# Side-chain swaps in a minibinder against SecB

The target was preprotein translocase subunit SecB from Bacillota.

Target sequence: MSMIKCEEVCLFEEAFKRNLNDVEKKDNIPVKLETNFAPNTSKEVQDAKLELLMIIGEENAERYAFYYKIKVAGIFSWYEERMSIEEAQKEIELKGMEILYSFIRTYFYDTLKKASMDPIVLPPVRFN

Starting binder: EKYKESVVASVEVEAELVSGGDDEDDEERRRRWRYLMWYAFRRLIGGKDDPEADLALVEEEEQ

Folding the sequences together gives this model.
């Protein structure tokens, strides 16, 4: 029995730009993560939205081989009435984030393939 | 509107990009990247404590 349920996952934004030029490319690239957690405004409804934004590289920075931006969001619910919002947030951020990141890993891989780049596989992450 | 209130957190790390490969150096880079992403996500979802202590001690002993 899972304490939380994933009701929905949506892609909100994806952008990709490949830098094919004479500028020497750095081996290291920044990866930025941002998350938003928003419980339902109706207190009697036990669900919440979790967003995950990932940015790889920098837009317009030619020293990186590419720029990638993706934002996904999920709706997660819990049925245990005695679970507080704080407890639900911890469970959703732990388990829901793994789900959202799995989506991002797939989208990123497919995007690089469409760009005829050597595949780069984002590492899997387990939190427990 | 329905989910208007939100809590925002952000983290940035520097990653060494690794394409597919099977030699020892590629595996080491993949392991390093996995630790960096795990660290980044721990920071993102609520770890304000020292993440280096978490990485160094807990993961190695569990394996």
């Amino acid at each position: 029995m899972s304490m939380i349920k994933c009701e929905e996952v949506c892609l909100f934004e994806e952008a990709f730009k490949r830098n094919l030029n004479d500028v020497e490319k750095k081996d290291n690239i920044p990866v930025k993560l941002e998350t938003n957690f928003a419980p339902n405004t109706s207190k009697e409804v036990q669900d919440a939205k979790l967003e995950l934004l990932m940015i790889i590289g920098e837009e317009n920075a030619e020293r990186y081989a590419f720029y990638y931006k993706i934002k996904v969001a999920g709706i997660f619910s819990w049925y245990e009435e005695r679970m507080s919002i704080e407890e639900a947030q911890k469970e959703i951020e732990l388990k829901g984030m793994e789900i959202l990141y799995s989506f991002i890993r797939t989208y990123f891989y497919d995007t690089l393939k469409k760009a005829s780049m050597d595949p780069i596989v984002l590492p899997p992450v387990r939190f427990n | 509107e329905k989910y208007k209130e939100s809590v925002v957190a952000s983290v940035e790390v520097e990653a060494e990009l690794v394409s597919g490969g099977d030699d020892e150096d590629d595996e080491e880079r993949r392991r390093r990247w996995r630790y960096l992403m795990w660290y980044a996500f721990r920071r993102l979802i609520g770890g304000k404590d020292d993440p280096e202590a978490d990485l160094a001690l807990v993961e190695e002993e569990e394996q």

All structures and binding outcomes described here were predicted by computation, and none was measured.

## The binder's loops, strand and helix end

The first candidate, Y3K/K4Q/L17R, was compared with the starting binder as the reference. Binder Tyr3 had nestled among target Ala38, Asn40, Asp47, Ala48, Lys49 and Ile75, Lys4 had grazed target Thr41, and Leu17 had lain against target Ile29, Phe66 and Ile120. Following these swaps, the target was predicted to be bound less well. No reliable pose emerged, but placing charges at two packed positions was a plausible cause.

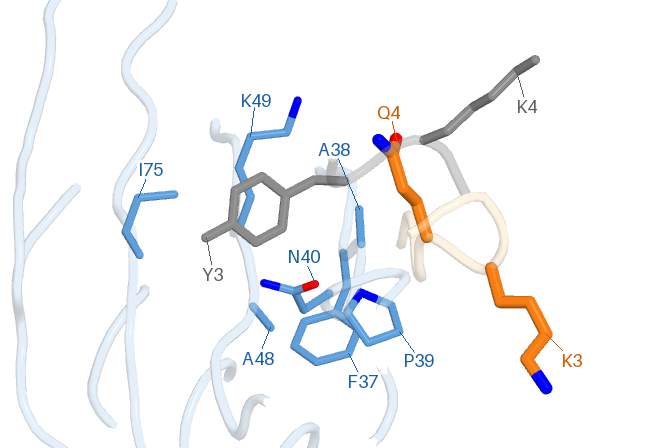
Y3K/K4Q overlaid on the reference pose, with old side chains gray, new ones orange, and target residues including Ala38, Lys49 and Ile75 blue. Here and below, any dashes link polar atoms that lie close in one sampled model; only those that persist from model to model count as bonds in the text.

In E5F/A15W/I45H, binder Glu5 had made only glancing contact, Ala15 had paired with the backbone of target Ile29, and Ile45 had touched target Glu93, Leu94 and Met97. Predicted binding deteriorated. The binder could not be placed with confidence, so crowding by the tryptophan remained only one possible explanation.

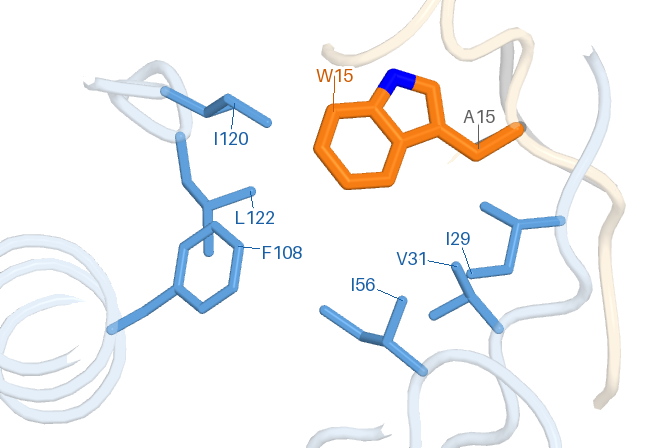
A15W among target Ile29, Val31, Ile56, Phe108, Ile120 and Leu122.

I45M alone changed that same isoleucine beside the target helix. Its computed effect, judged against the reference, was neutral. The methionine reached target Met97 and Phe127, apparently trading one set of contacts for a comparable one, and was not kept.

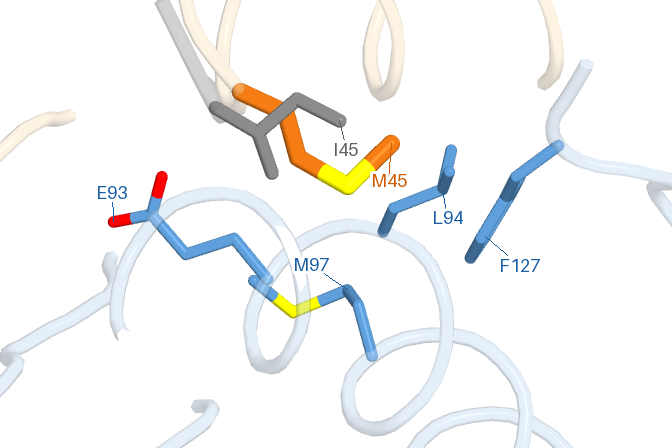
I45M beside target Glu93, Leu94, Met97 and Phe127.

V11I enlarged a binder strand residue whose backbone paired with target Leu33. The modelled complex was about equally stable. Isoleucine added side-chain contact with that leucine to no evident benefit, and the starting binder remained the reference.

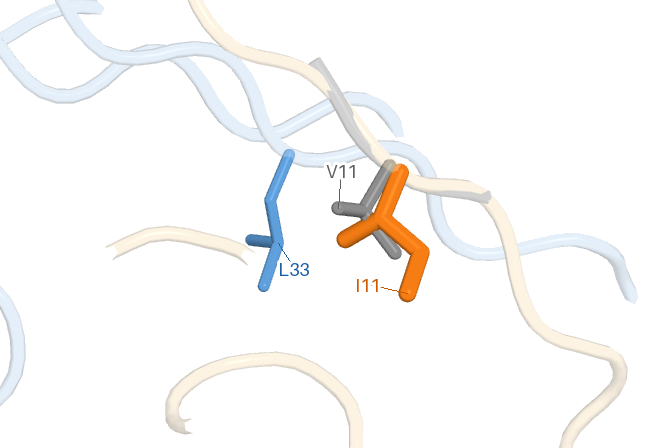
V11I next to target Leu33.

## The binder helix and the loops before it

R29W replaced a binder helix arginine that had no lasting contact with the target. The target was predicted to be bound better, and this candidate became the reference. The tryptophan lay against target Ile120 and Pro123, suggesting that covering this nonpolar loop paid off. Distant contacts also shifted, with binder Lys4 gaining a backbone hydrogen bond to target Pro39.

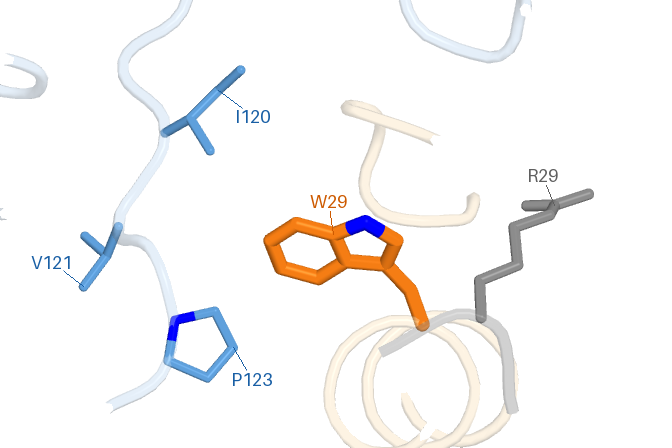
R29W with target Ile120, Val121 and Pro123.

V18E/L44Q altered binder Val18, which had touched target Lys26, and binder Leu44, which had covered target Leu33, Glu34 and Thr35. The prediction was weaker binding. The glutamate found no stable partner, while the glutamine hydrogen-bonded to the target strand and binder Phe41 lost target Leu33 and Leu52. The new polar bonds may not have repaid the lost nonpolar packing.

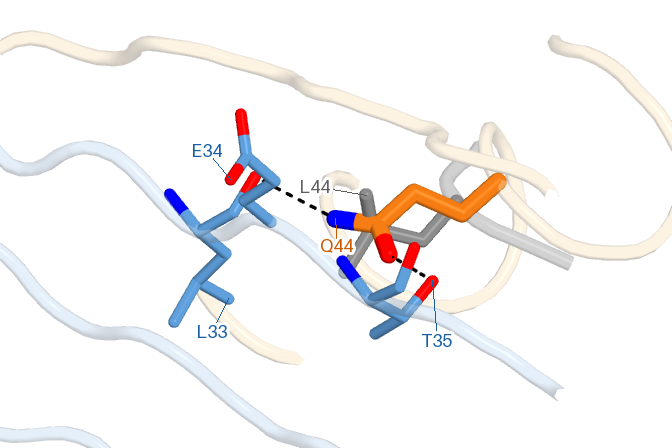
L44Q against target Leu33, Glu34 and Thr35.

M37Q/L44E changed the same leucine together with binder Met37, a neighbour of target Val125. The effect on computed binding was a large reduction. There was no dependable pose to inspect, although burying an amide and a charge on the helix's hydrophobic face would probably have been costly.

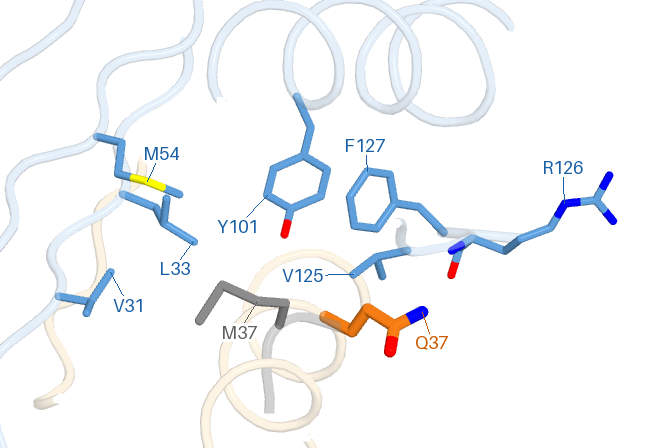
M37Q overlaid on the reference pose near target Leu33, Met54, Tyr101 and Val125.

In V8P/W38R, binder Val8 had rested on target Glu34 and Asn36, and binder Trp38 had only skimmed target Val125 through Asn128. The complex was predicted to be more stable, and both swaps were carried forward. Proline kept the valine's contacts, the arginine hydrogen-bonded to the backbone of target Arg126, and binder Met37 gained target Leu33. A stiffer loop, the new bond or both could have contributed.

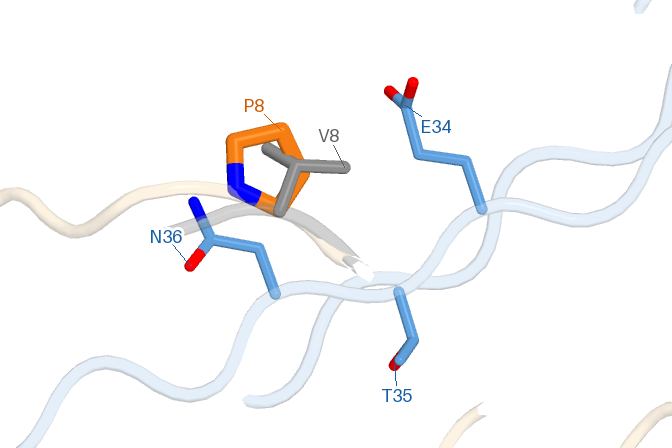
V8P beside target Glu34, Thr35 and Asn36.

S19P changed a binder loop serine that lacked any consistent target contact. In the model, the target was bound about as well as by the reference. The proline likewise stayed clear of the target, which probably explained the tie, and it was not adopted.

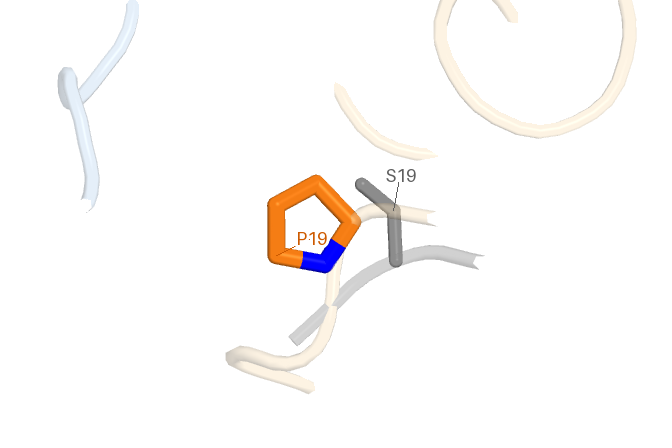
S19P, with no target residue near enough to be drawn.

K4L/W33I replaced binder Lys4, the partner of target Pro39, and binder Trp33, which had touched target Val31, Leu122 and Pro123 and hydrogen-bonded to target Tyr101. Modelled binding declined. The leucine preserved the lysine's backbone bond, but the isoleucine held only target Pro123, which binder Trp29 lost. Removal of the broad, hydrogen-bonding indole seemed the likelier cause, though neither swap was tested alone.

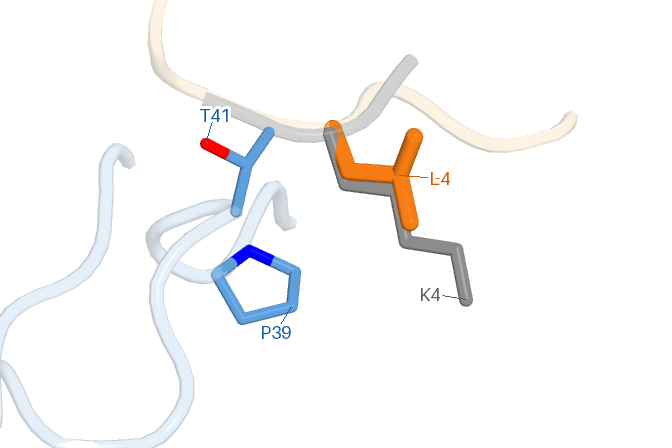
K4L with target Pro39 and Thr41.

In K2R/E16R/G20V, binder Lys2 had bonded through its backbone to target Thr41, Glu16 had brushed target Asn28, and Gly20 had no regular partner. Judged against the reference, the predicted effect was an improvement, and all three swaps were retained. The arginines changed little, whereas the valine formed a backbone hydrogen bond with target Pro119 and packed against it and target Val121. This added grip on the target loop was the most visible explanation, but it was not isolated.

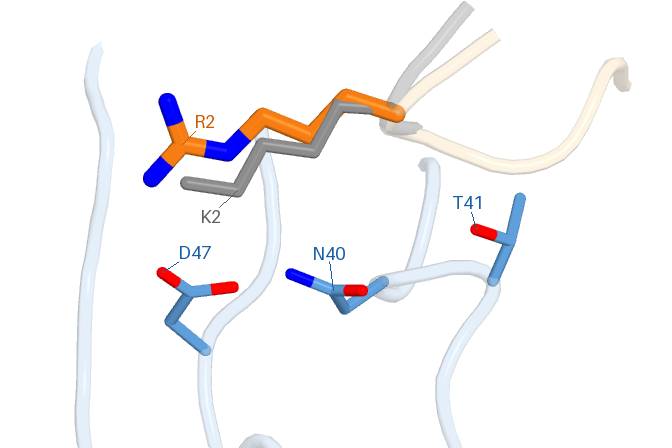
K2R near target Asn40, Thr41 and Asp47.

## The target's paired strand and neighbouring surfaces

E14L/F41L/L44A changed binder Glu14, which lay on target Pro30, and two helix residues. Binder Phe41 had contacted target Leu33, Met97, Tyr101 and Phe127, and binder Leu44 had contacted target Leu33 and Thr35. The modelled complex was less stable. Binder Leu14 kept the proline contact, but Leu41 lost target Tyr101 and Ala44 lost target Leu33, suggesting that the smaller side chains underfilled the interface.

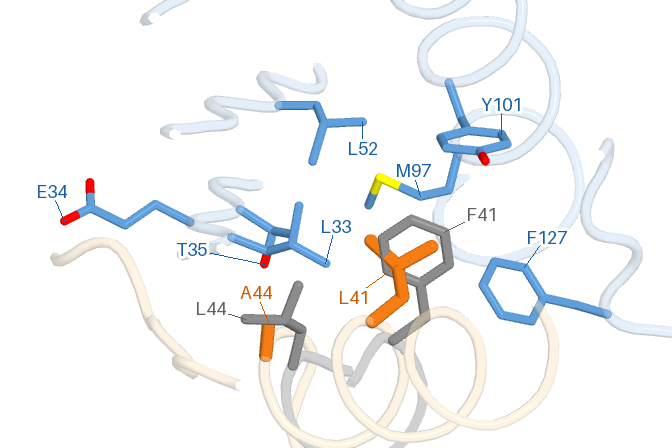
F41L/L44A facing target Leu33, Thr35, Met97, Tyr101 and Phe127.

E14D/L17E shortened the same glutamate and replaced binder Leu17, then seated against target Ile29, Ile56 and Ile120. The target was predicted to be bound far less well. The aspartate moved to target Asn28, the new glutamate kept only target Ile29 of the three isoleucines while bonding to the backbone of target Ala65, and binder Val20 lost its backbone bond. A charge in this hydrophobic cluster may have displaced the binder loop.

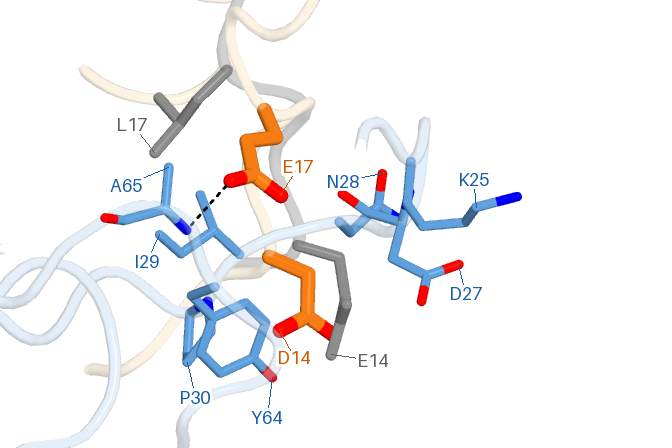
E14D/L17E with the reference binder overlaid on the new pose, near target Asn28, Ile29, Pro30 and Ala65.

In Y3F/S6T/E14L, binder Tyr3 had hydrogen-bonded to target Asp47 within its pocket, Ser6 had bonded to target Asn36 and Phe37, and Glu14 still lay on target Pro30. Predicted binding improved, making this the reference. Phenylalanine gave up the hydrogen bond but kept the pocket and added target Pro39. Threonine kept the serine's bonds and added packing against target Phe37 and Ala38, while leucine stayed on the proline. More nonpolar contact along this stretch probably helped, although no single swap could be credited.

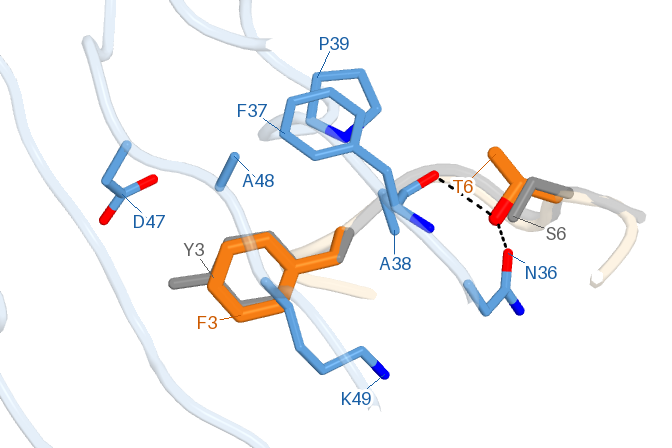
Y3F/S6T beside target Asn36 through Pro39 and Asp47 through Lys49.

S10Y/W33V exchanged binder Ser10, which had touched target Glu34, and Trp33, the hydrogen-bond partner of target Tyr101. The computed effect was a large reduction in binding. The tyrosine lay on target Lys32 instead, and the valine reached only target Pro123. As with isoleucine earlier, a small branched residue seemed unable to replace the indole, though the tyrosine may have added to the loss.

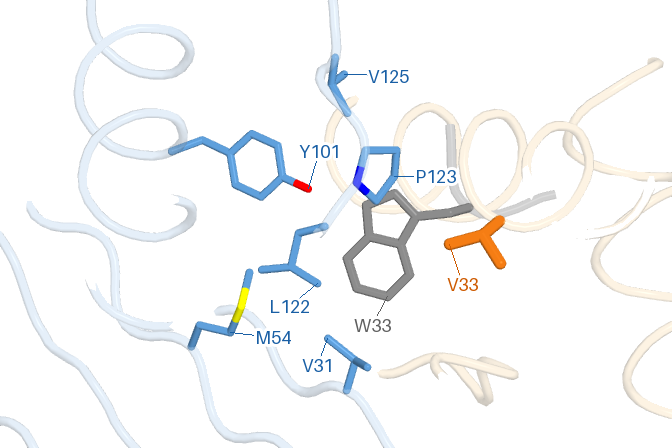
W33V among target Val31, Tyr101, Leu122 and Pro123.

In V18L/S19P/F41L, binder Val18 had grazed target Ile120, Ser19 now touched target Asp118, and Phe41 had added target Leu52 to its partners. The complex was predicted to be far less stable. Binder Leu18 packed against target Ile120, but Pro19 and Val20 lost hold of the target loop, and Leu41 traded target Leu52 for Val125. Proline, harmless earlier, may have become disruptive once this binder loop engaged the target, though the other swaps could also have been responsible.

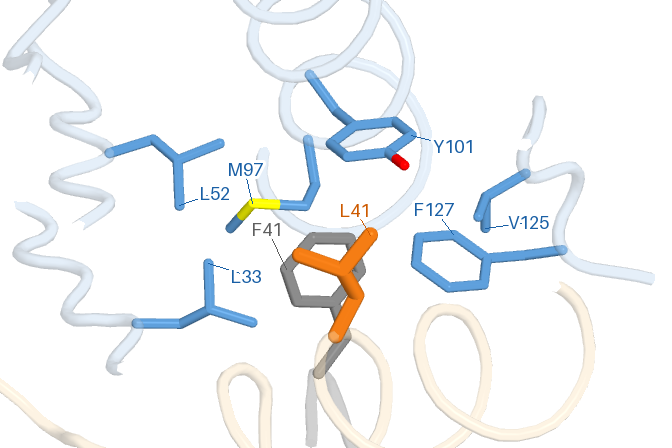
F41L surrounded by target Leu33, Leu52, Met97, Tyr101, Val125 and Phe127.

K4Q/V11Q/L44F changed binder Lys4 and Val11, backbone partners of target Pro39 and Leu33 respectively, and binder Leu44, which lay on target Leu33 and Thr35. The target was predicted to be bound less well than by the reference. All these contacts persisted, and binder Gln4 added a bond to the backbone of target Asn40, so the contacts did not explain the loss.

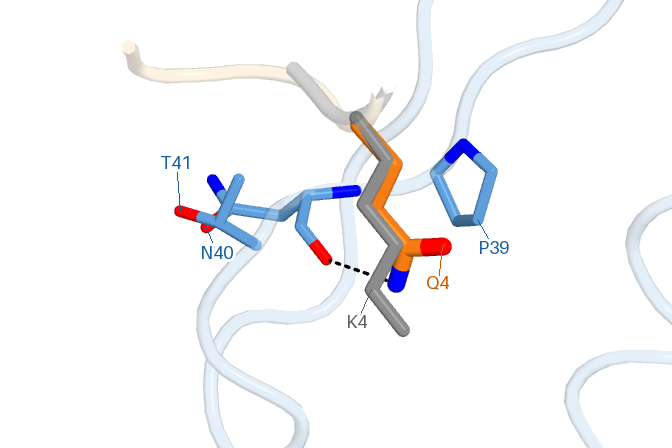
K4Q alongside target Pro39, Asn40 and Thr41.

## The whole interface

The best design carried K2R/Y3F/S6T/V8P/E14L/E16R/G20V/R29W/W38R. It had a confidently modelled interface and was predicted to bind far better than the starting binder.

Final binder: ERFKETVPASVEVLARLVSVGDDEDDEEWRRRWRYLMRYAFRRLIGGKDDPEADLALVEEEEQ

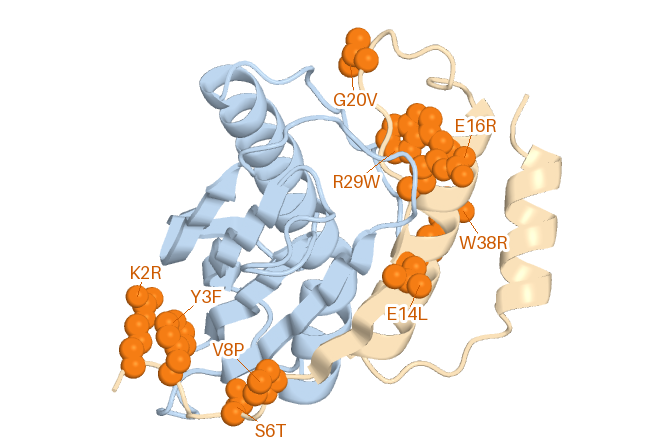
The final complex, with the target pale blue, the binder pale orange and the changed side chains as orange spheres.

The predictions favored a binder that paired its backbone with the target strand from Ile29 to Thr35, using binder Ala9, Val11, Val13 and Ala15. Ahead of that strand, they favored an aromatic ring at binder position 3, with Thr6 and Pro8 arriving in successful combinations. They also favored covering the target loop from Pro119 to Pro123 with binder Val20 and Trp29, the latter being the only gain traced to a single swap.

On the binder helix, the preferred face combined large aromatics at positions 33 and 41 with Met37, Leu44 and either isoleucine or methionine at 45, while Arg38 bonded to the target backbone. The changes to avoid, all inferred from combined swaps, were charges at binder position 17, smaller side chains at 33 or 41, polar ones at 37 or 44, and loop changes that detached Val20 from the target.